The target was a DUF1840 domain-containing protein.

Target sequence: MAMIYEFRSRATGSVVMTAKIAERMLGIIGKPAGPQGIITVAQLPDALEHLRAAIADERRARDEARQASREASRTATDAGHRPASGDHDEDDTARGDAIPLESRALPLIEMFERSLAAKRDITWGV

Starting minibinder sequence: SELERFERLFRRMERMKRYRGFREEIEEILAELRRRYAEAGSARARRLTIRLFYKFYEYIRRAARQ

A model of the two together, with the target as the first chain:
């Protein structure tokens, strides 16, 4: 039972993350989750492409949500309503603006790039 | 102890605004690694657990640098 993943490559130092985040990354790149596995050099270009595409998709979704929030604020103002007293923006920001996928994936992307350049597989659990 | 030193490092990290989005992950990993440390049957096993703490700390630092 892996609460933690340690991704290893002879090209660089290891990357340790929680199983929740590691399994999200593996799902994005099309690799099965599990106690051990491998991402071969041949697989690294496609894996990078999938991670970068997922990052772009999330950024687009965040931009759309931000625009929708601005429209909702204008609509409330046009209707003559003031926001209720409170702390709504801070709570919404904390939930809606949690760590971006780009930030969470960055150390793994760096490992993938260095491993591809050095022609080294990435493993975990072994 | 090395465990106590490392826990102080993570507690400081949790209080910094830069790392606030990682608090849930930090708490999850600390709980798991504390458990492994307490259950370790040798000094070697404890050292290996401490290495995982350090590698996770490095991951958070790099992920938050963006």

All structures and binding effects described here were computed, not measured.

## Mutant 1: I29Y/L33Y/Q66L

With I29Y/L33Y/Q66L, predicted affinity fell far below that of the starting binder, which remained the baseline. Binder L66 added target E102 and L106 to the glutamine's contact with S103. However, binder Y29 kept target I4 while losing T18, binder F56 lost target M17, and binder Y33 found no steady partner. The bulky tyrosines may have fitted poorly in helix 2.

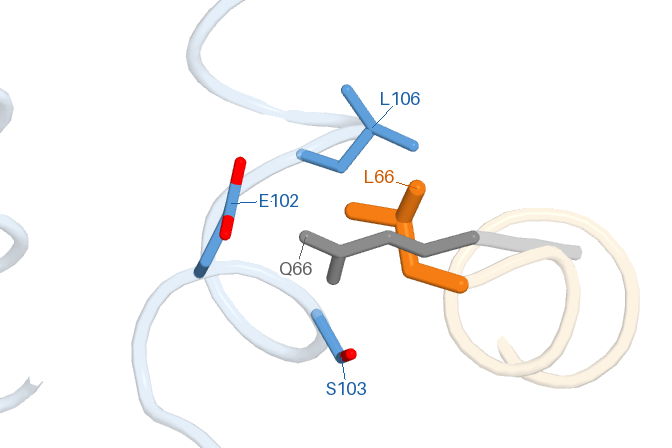
Q66L beside target E102, S103 and L106, with the old side chain in gray, the new one in orange and target residues in blue. Dashes in these pictures mark polar contacts in a single prediction; only those that persist from model to model count as bonds in the text.

## Mutant 2: L52F/F56L/Y59E

L52F/F56L/Y59E left predicted binding about unchanged and was not kept. Binder Y59 had touched target M17 and P107 and hydrogen-bonded to the R104 backbone; glutamate formed a salt bridge with R104 instead. Binder F52 and L56 both reached target I4, while binder R62 lost its salt bridge to target E110. Gains and losses plausibly cancelled.

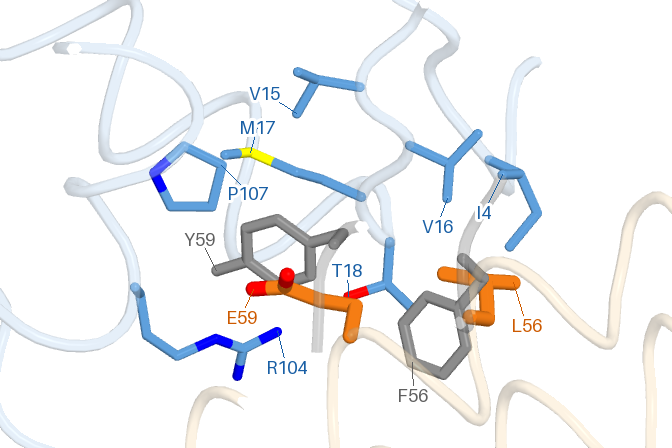
F56L and Y59E with target I4, V15 to T18, R104 and P107.

## Mutant 3: R62I/A63F

The modelled interaction got much weaker with R62I/A63F, and the binder could not be placed reliably. In the baseline, both positions lay against target P107, and binder R62 also bonded to that proline's backbone and paired with target E110. Isoleucine can make neither polar interaction, and phenylalanine may have been too large for the alanine's space.

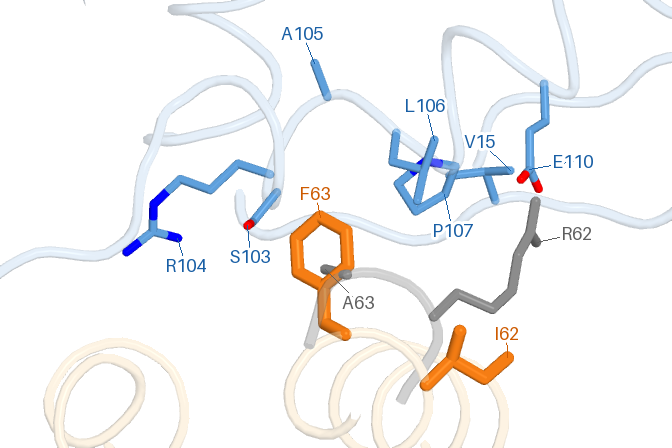
R62I and A63F near target S103 to P107 and E110.

## Mutant 4: E25D/Y59D

E25D/Y59D greatly reduced predicted binding. Binder D25 preserved the contact with target T18 and the salt bridge to R104. Binder D59 kept only target P107, giving up M17 and the backbone hydrogen bond, and binder F56 lost target M17 and T18. A short, charged aspartate probably could neither fill the tyrosine's place nor form the salt bridge that glutamate had.

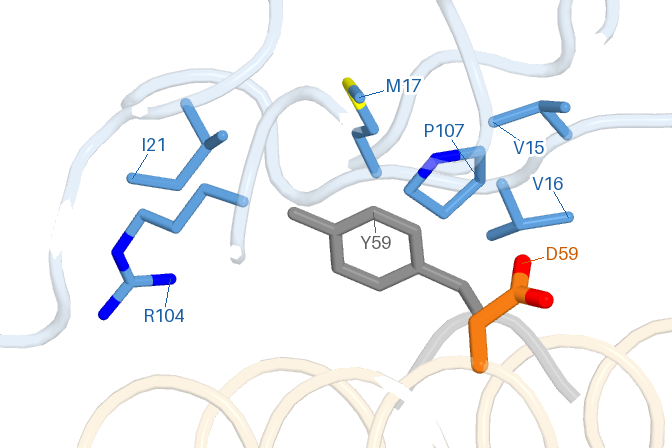
Y59D among target V15, V16, M17, I21, R104 and P107.

## Mutant 5: G21F/E25V/A63E

Predicted affinity fell steeply for G21F/E25V/A63E. No dependable pose emerged, so only the old contacts offered clues. Valine could not reproduce binder E25's salt bridge to target R104, and glutamate put a charge where binder A63 had met the nonpolar ring of target P107. Replacing the glycine may also have constrained the binder's loop.

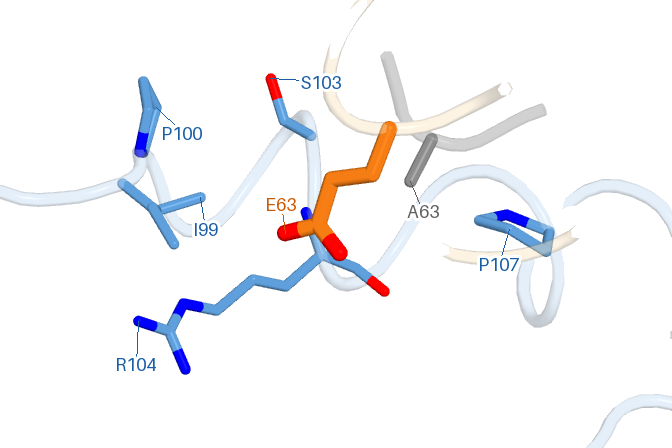
A63E with target I99, P100, S103, R104 and P107.

## Mutant 6: K55F/R62W

K55F/R62W made the modelled interaction far weaker. Binder F55 retained target V16 and added S14. Binder W62 still rested on target P107 but lacked the arginine's backbone hydrogen bond and its salt bridge to target E110. Those losses may have mattered, as may the bulk of two new aromatic side chains on helix 3.

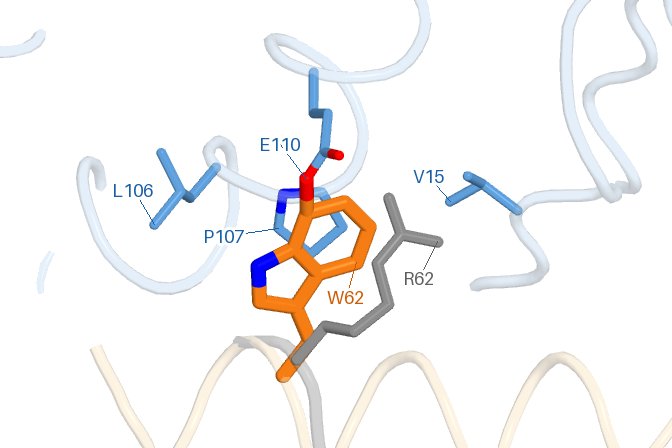
R62W next to target V15, L106, P107 and E110.

## Mutant 7: L33K/L52M

Predicted binding was reduced by L33K/L52M. Binder M52 exchanged the leucine's contact with target E6 for I4 and V16, and binder E24 gained a salt bridge to target K20, so the contacts did not explain the decline. Neither side chain at binder position 33 touched the target steadily, but lysine might have disturbed the binder's own packing.

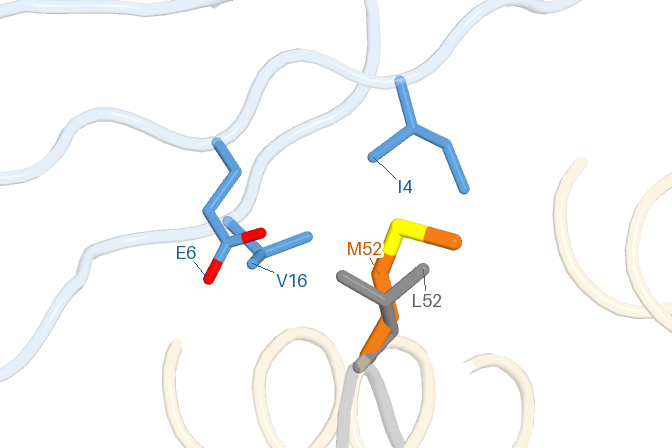
L52M alongside target I4, E6 and V16.

## Mutant 8: F22L/R36K/R62P

With F22L/R36K/R62P, predicted affinity fell sharply, and the binder shifted on the target. Binder L22 still met target I99, but K36 and P62 of the binder had no lasting partners. Binder K55 also lost target V16, and binder Y59 lost target M17. Proline lacks the backbone NH needed for helical hydrogen bonding, so it may have distorted helix 3.

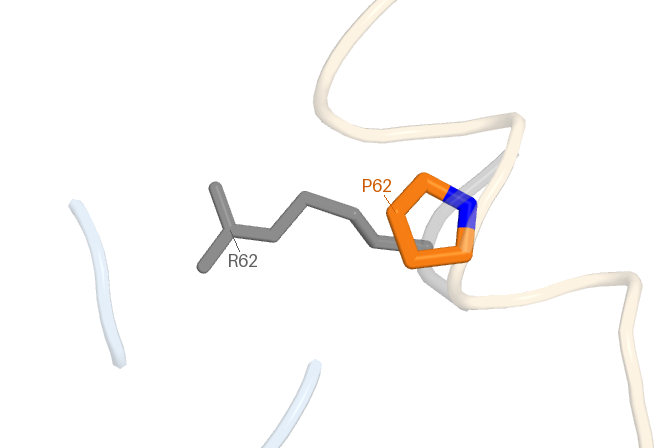
R62P, with the baseline binder superimposed on the mutant's pose and no target residue near enough to draw.

## Mutant 9: K55A/R62K

K55A/R62K improved predicted binding and became the baseline. Binder A55 touched target S14 as well as V16, and binder R36 settled against target I4. Binder K62 stayed on target P107 without the arginine's polar bonds, and binder F56 lost target M17 and T18, so those contacts appeared dispensable here. A small residue at position 55 may have let helix 3 sit more comfortably against the target strand, although neither mutation was tested alone.

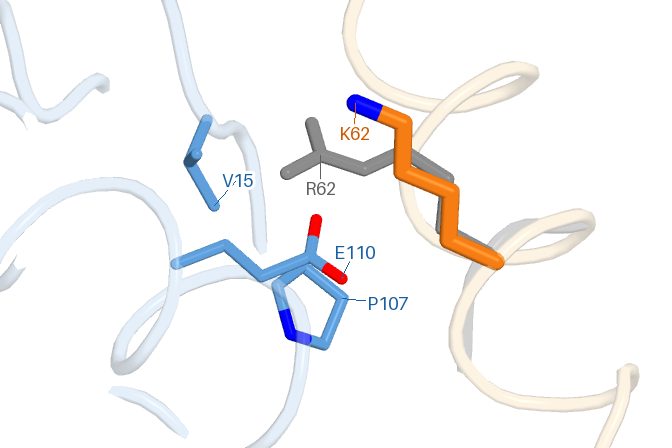
R62K with target V15, P107 and E110.

## Mutant 10: E25Q/I29L/A55G

Relative to the new baseline, E25Q/I29L/A55G gave a much weaker modelled interaction. Binder Q25 remained against target T18 and I21 but, being neutral, lost the salt bridge to R104. Binder G55 only grazed target V16, whereas binder L29 kept the isoleucine's partners. The missing charge, the missing methyl group and glycine's low helix propensity were all plausible causes.

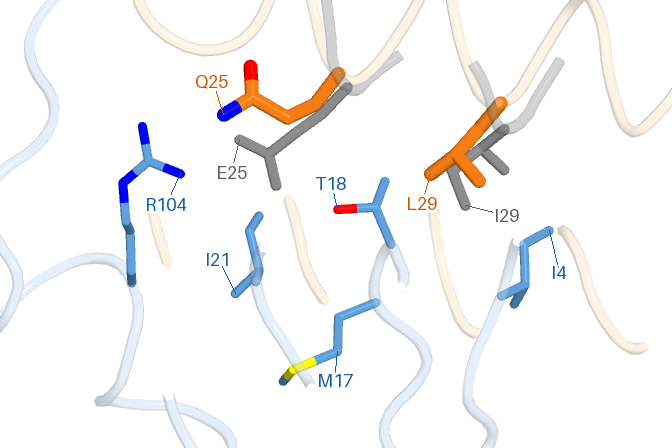
E25Q and I29L near target I4, M17, T18, I21 and R104.

## Mutant 11: R20P/E25A/L52V

R20P/E25A/L52V brought a large fall in predicted affinity and left the binder's placement uncertain. Alanine removed the carboxylate that had paired with target R104, valine shortened the side chain beside target E6, and proline restricted a binder loop. Any could have contributed, though losing the acid at binder position 25 echoed mutants 5 and 10.

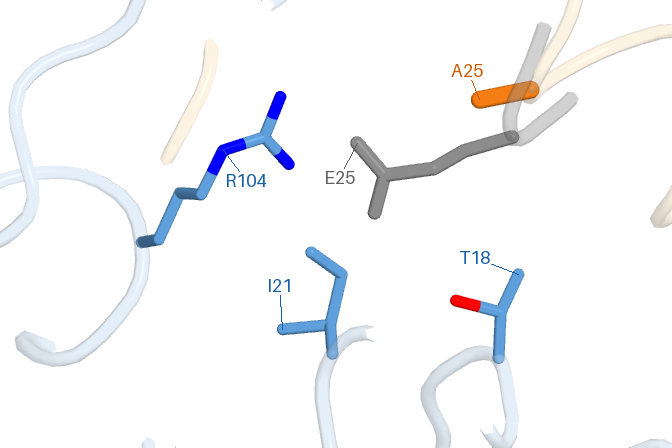
E25A, overlaid on the baseline pose, with target T18, I21 and R104.

## Mutant 12: G21E/E24Q/R36L

For G21E/E24Q/R36L, predicted binding was strongly reduced, and the binder adopted a different pose. Binder L36 maintained contact with target I4, while binder E21 merely brushed target A94, and binder Q24 skimmed target R95 and G96. Glycine allows backbone angles that other residues disfavor, so its loss may have reshaped the loop before helix 2.

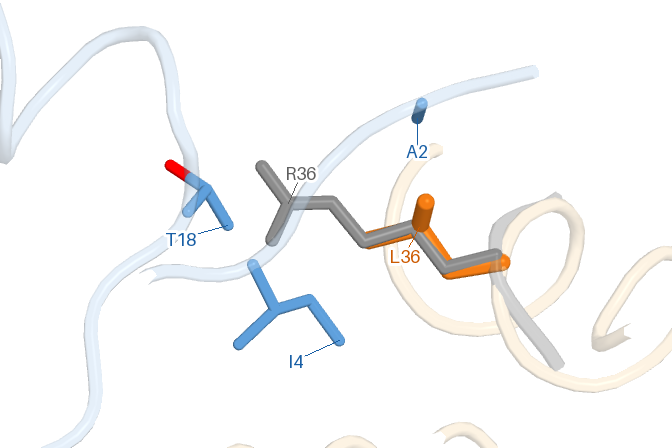
R36L with target A2, I4 and T18, the baseline binder superimposed on the mutant's pose.

## Mutant 13: L9E/F22L/R65A

The modelled interaction got weaker with L9E/F22L/R65A. Binder L22 met target I99 as phenylalanine had, and binder positions 9 and 65 had no steady target contact before or after. Binder A63, however, lost target P107. The cause was unclear, but a charge replacing leucine in helix 1 might have unsettled the binder's fold.

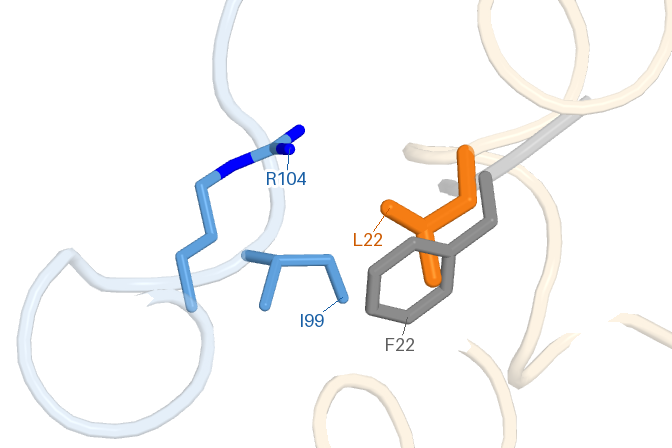
F22L beside target I99 and R104.

## Mutant 14: R20K/I29E/A63Q

Predicted affinity fell a long way with R20K/I29E/A63Q, and no trustworthy complex was obtained. Binder I29 had lain against target I4 and T18, a site where partly burying a glutamate would probably be costly. Glutamine also introduced a longer, polar side chain where binder A63 had faced target P107.

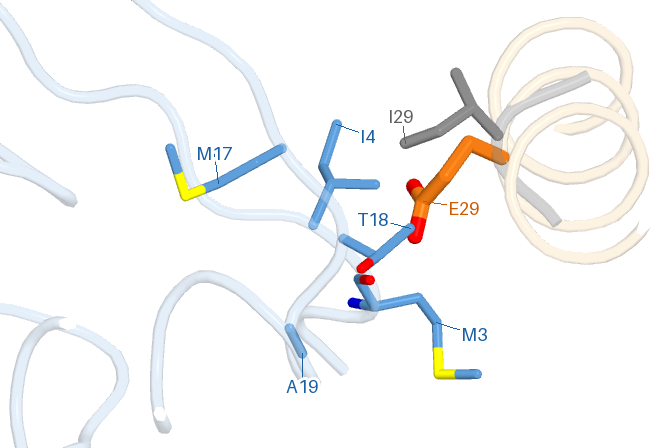
I29E, overlaid on the baseline pose, with target M3, I4, M17, T18 and A19.

## Mutant 15: F22E/A63H/Q66L

F22E/A63H/Q66L reduced predicted binding severely, leaving the pose unresolved. Binder F22 had made a hydrophobic contact with target I99, for which glutamate was likely a poor substitute. Histidine, like the earlier replacements for binder A63, may have needed more room than target P107 allowed.

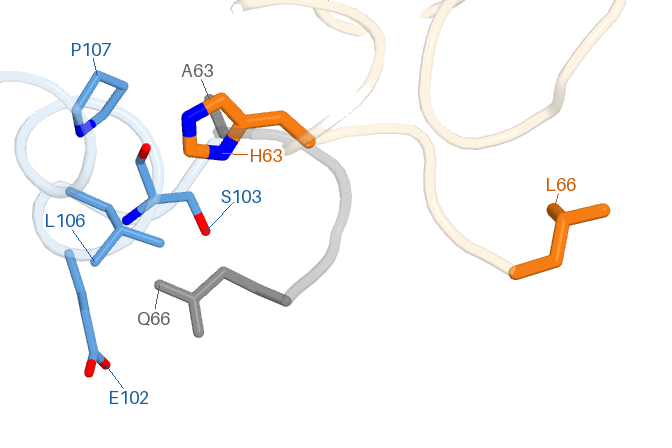
A63H and Q66L with target E102, S103, L106 and P107.

## Mutant 16: G21V/E28N

G21V/E28N weakened the modelled interaction. Binder V21 made fuller contact with target I99 than glycine had, but binder N28 lost the glutamate's contact with target T18, and binder A63 lost target P107. The added loop contact apparently did not make up for those losses or for reduced backbone freedom.

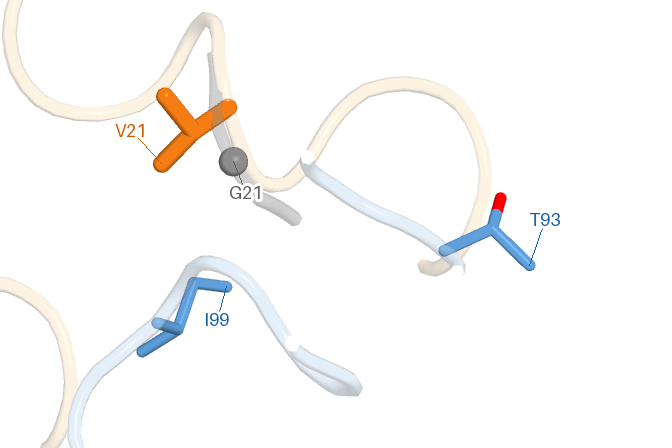
G21V near target T93 and I99.

## Mutant 17: E25D/E28I/A63V

With E25D/E28I/A63V, predicted affinity rose, and this mutant became the baseline. Binder V63 reached target S103 and R104 in addition to P107. Binder D25 lost target I21 but preserved the salt bridge to R104, and binder I28 offered target T18 a nonpolar surface. Elsewhere, binder E24, E32 and Y59 gained contacts with target K20, I4 and V15, respectively.

Compact valine may have filled space without crowding, though the credit could not be divided among the mutations. Aspartate's acceptability here also suggested that Y59D had been the main liability in mutant 4.

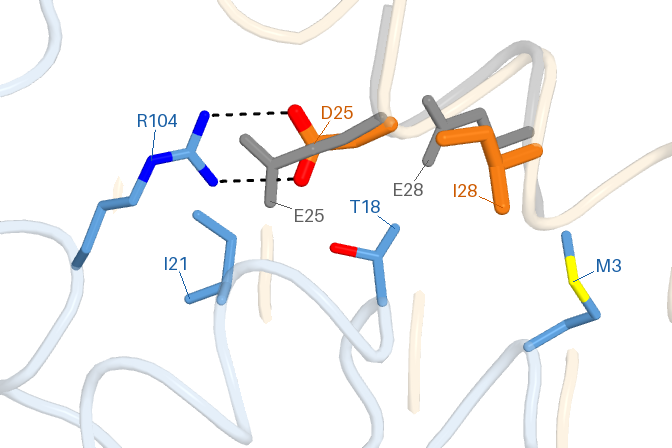
E25D and E28I with target M3, T18, I21 and R104.

## Mutant 18: F22L/A45E

Predicted binding was essentially unchanged by F22L/A45E, so the baseline stood. Binder L22 preserved the contact with target I99, and binder position 45 had no steady partner as either residue. Binder R20 gained target D97, while binder E24 lost its salt bridge to target K20. Leucine thus seemed adequate at position 22, pointing to the accompanying mutations as the likelier problems in mutants 8 and 13.

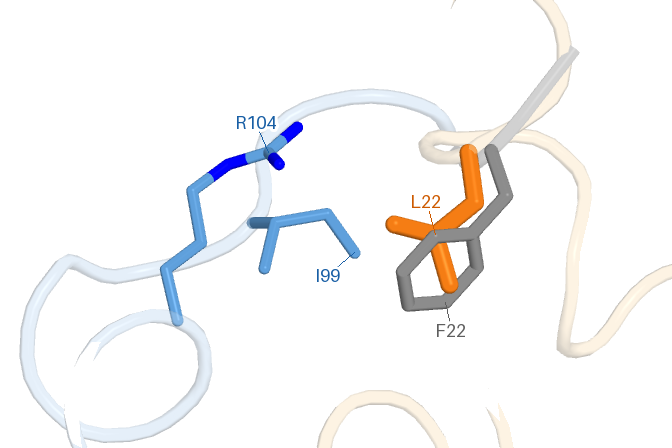
F22L with target I99 and R104.

## What the predictions favored

The best design was mutant 17, which carried E25D/E28I/K55A/R62K/A63V relative to the start and had improved predicted binding and a confidently modelled interface.

Final sequence: SELERFERLFRRMERMKRYRGFREDIEIILAELRRRYAEAGSARARRLTIRLFYAFYEYIRKVARQ

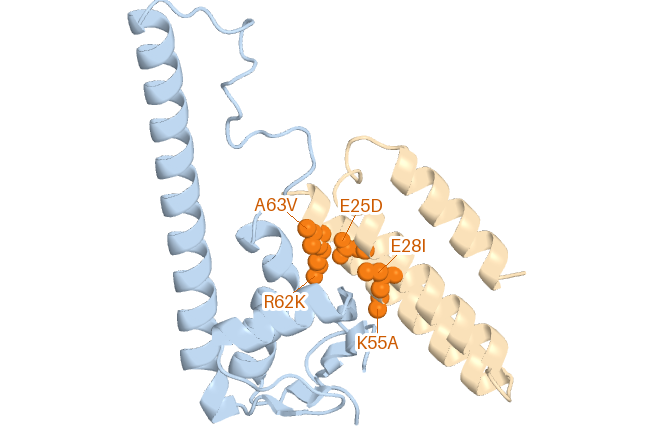
The final complex, with the target in pale blue, the binder in pale orange and side chains that differ from the start as orange spheres.

Binder helices 2 and 3 carried most of the interface, though preferences at single positions remained inferences because mutations always came in groups. On helix 2, the predictions favored an acid at position 25 to pair with target R104, and aliphatic side chains at 28 and 29 against target T18, with 29 also covering target I4. Binder E32, L33 and R36 gathered around that same isoleucine. In the preceding binder loop, they favored glycine at 21 and phenylalanine or leucine at 22, facing target I99.

On helix 3, they favored alanine at 55 against target S14 and V16, with a hydrophobic neighbor at 56. Tyrosine at 59 spanned target V15, M17 and P107 and bonded to the R104 backbone, although glutamate was tolerated in one combination. Target P107 was best served by valine at binder position 63 and lysine at 62, which also paired with target E110 in the final model.

The changes to avoid in the binder, judging by the predictions, were removing the acid at 25, placing tyrosine or glutamate at 29, aspartate at 59, glycine or phenylalanine at 55, an uncharged residue at 62, or a large or polar side chain at 63.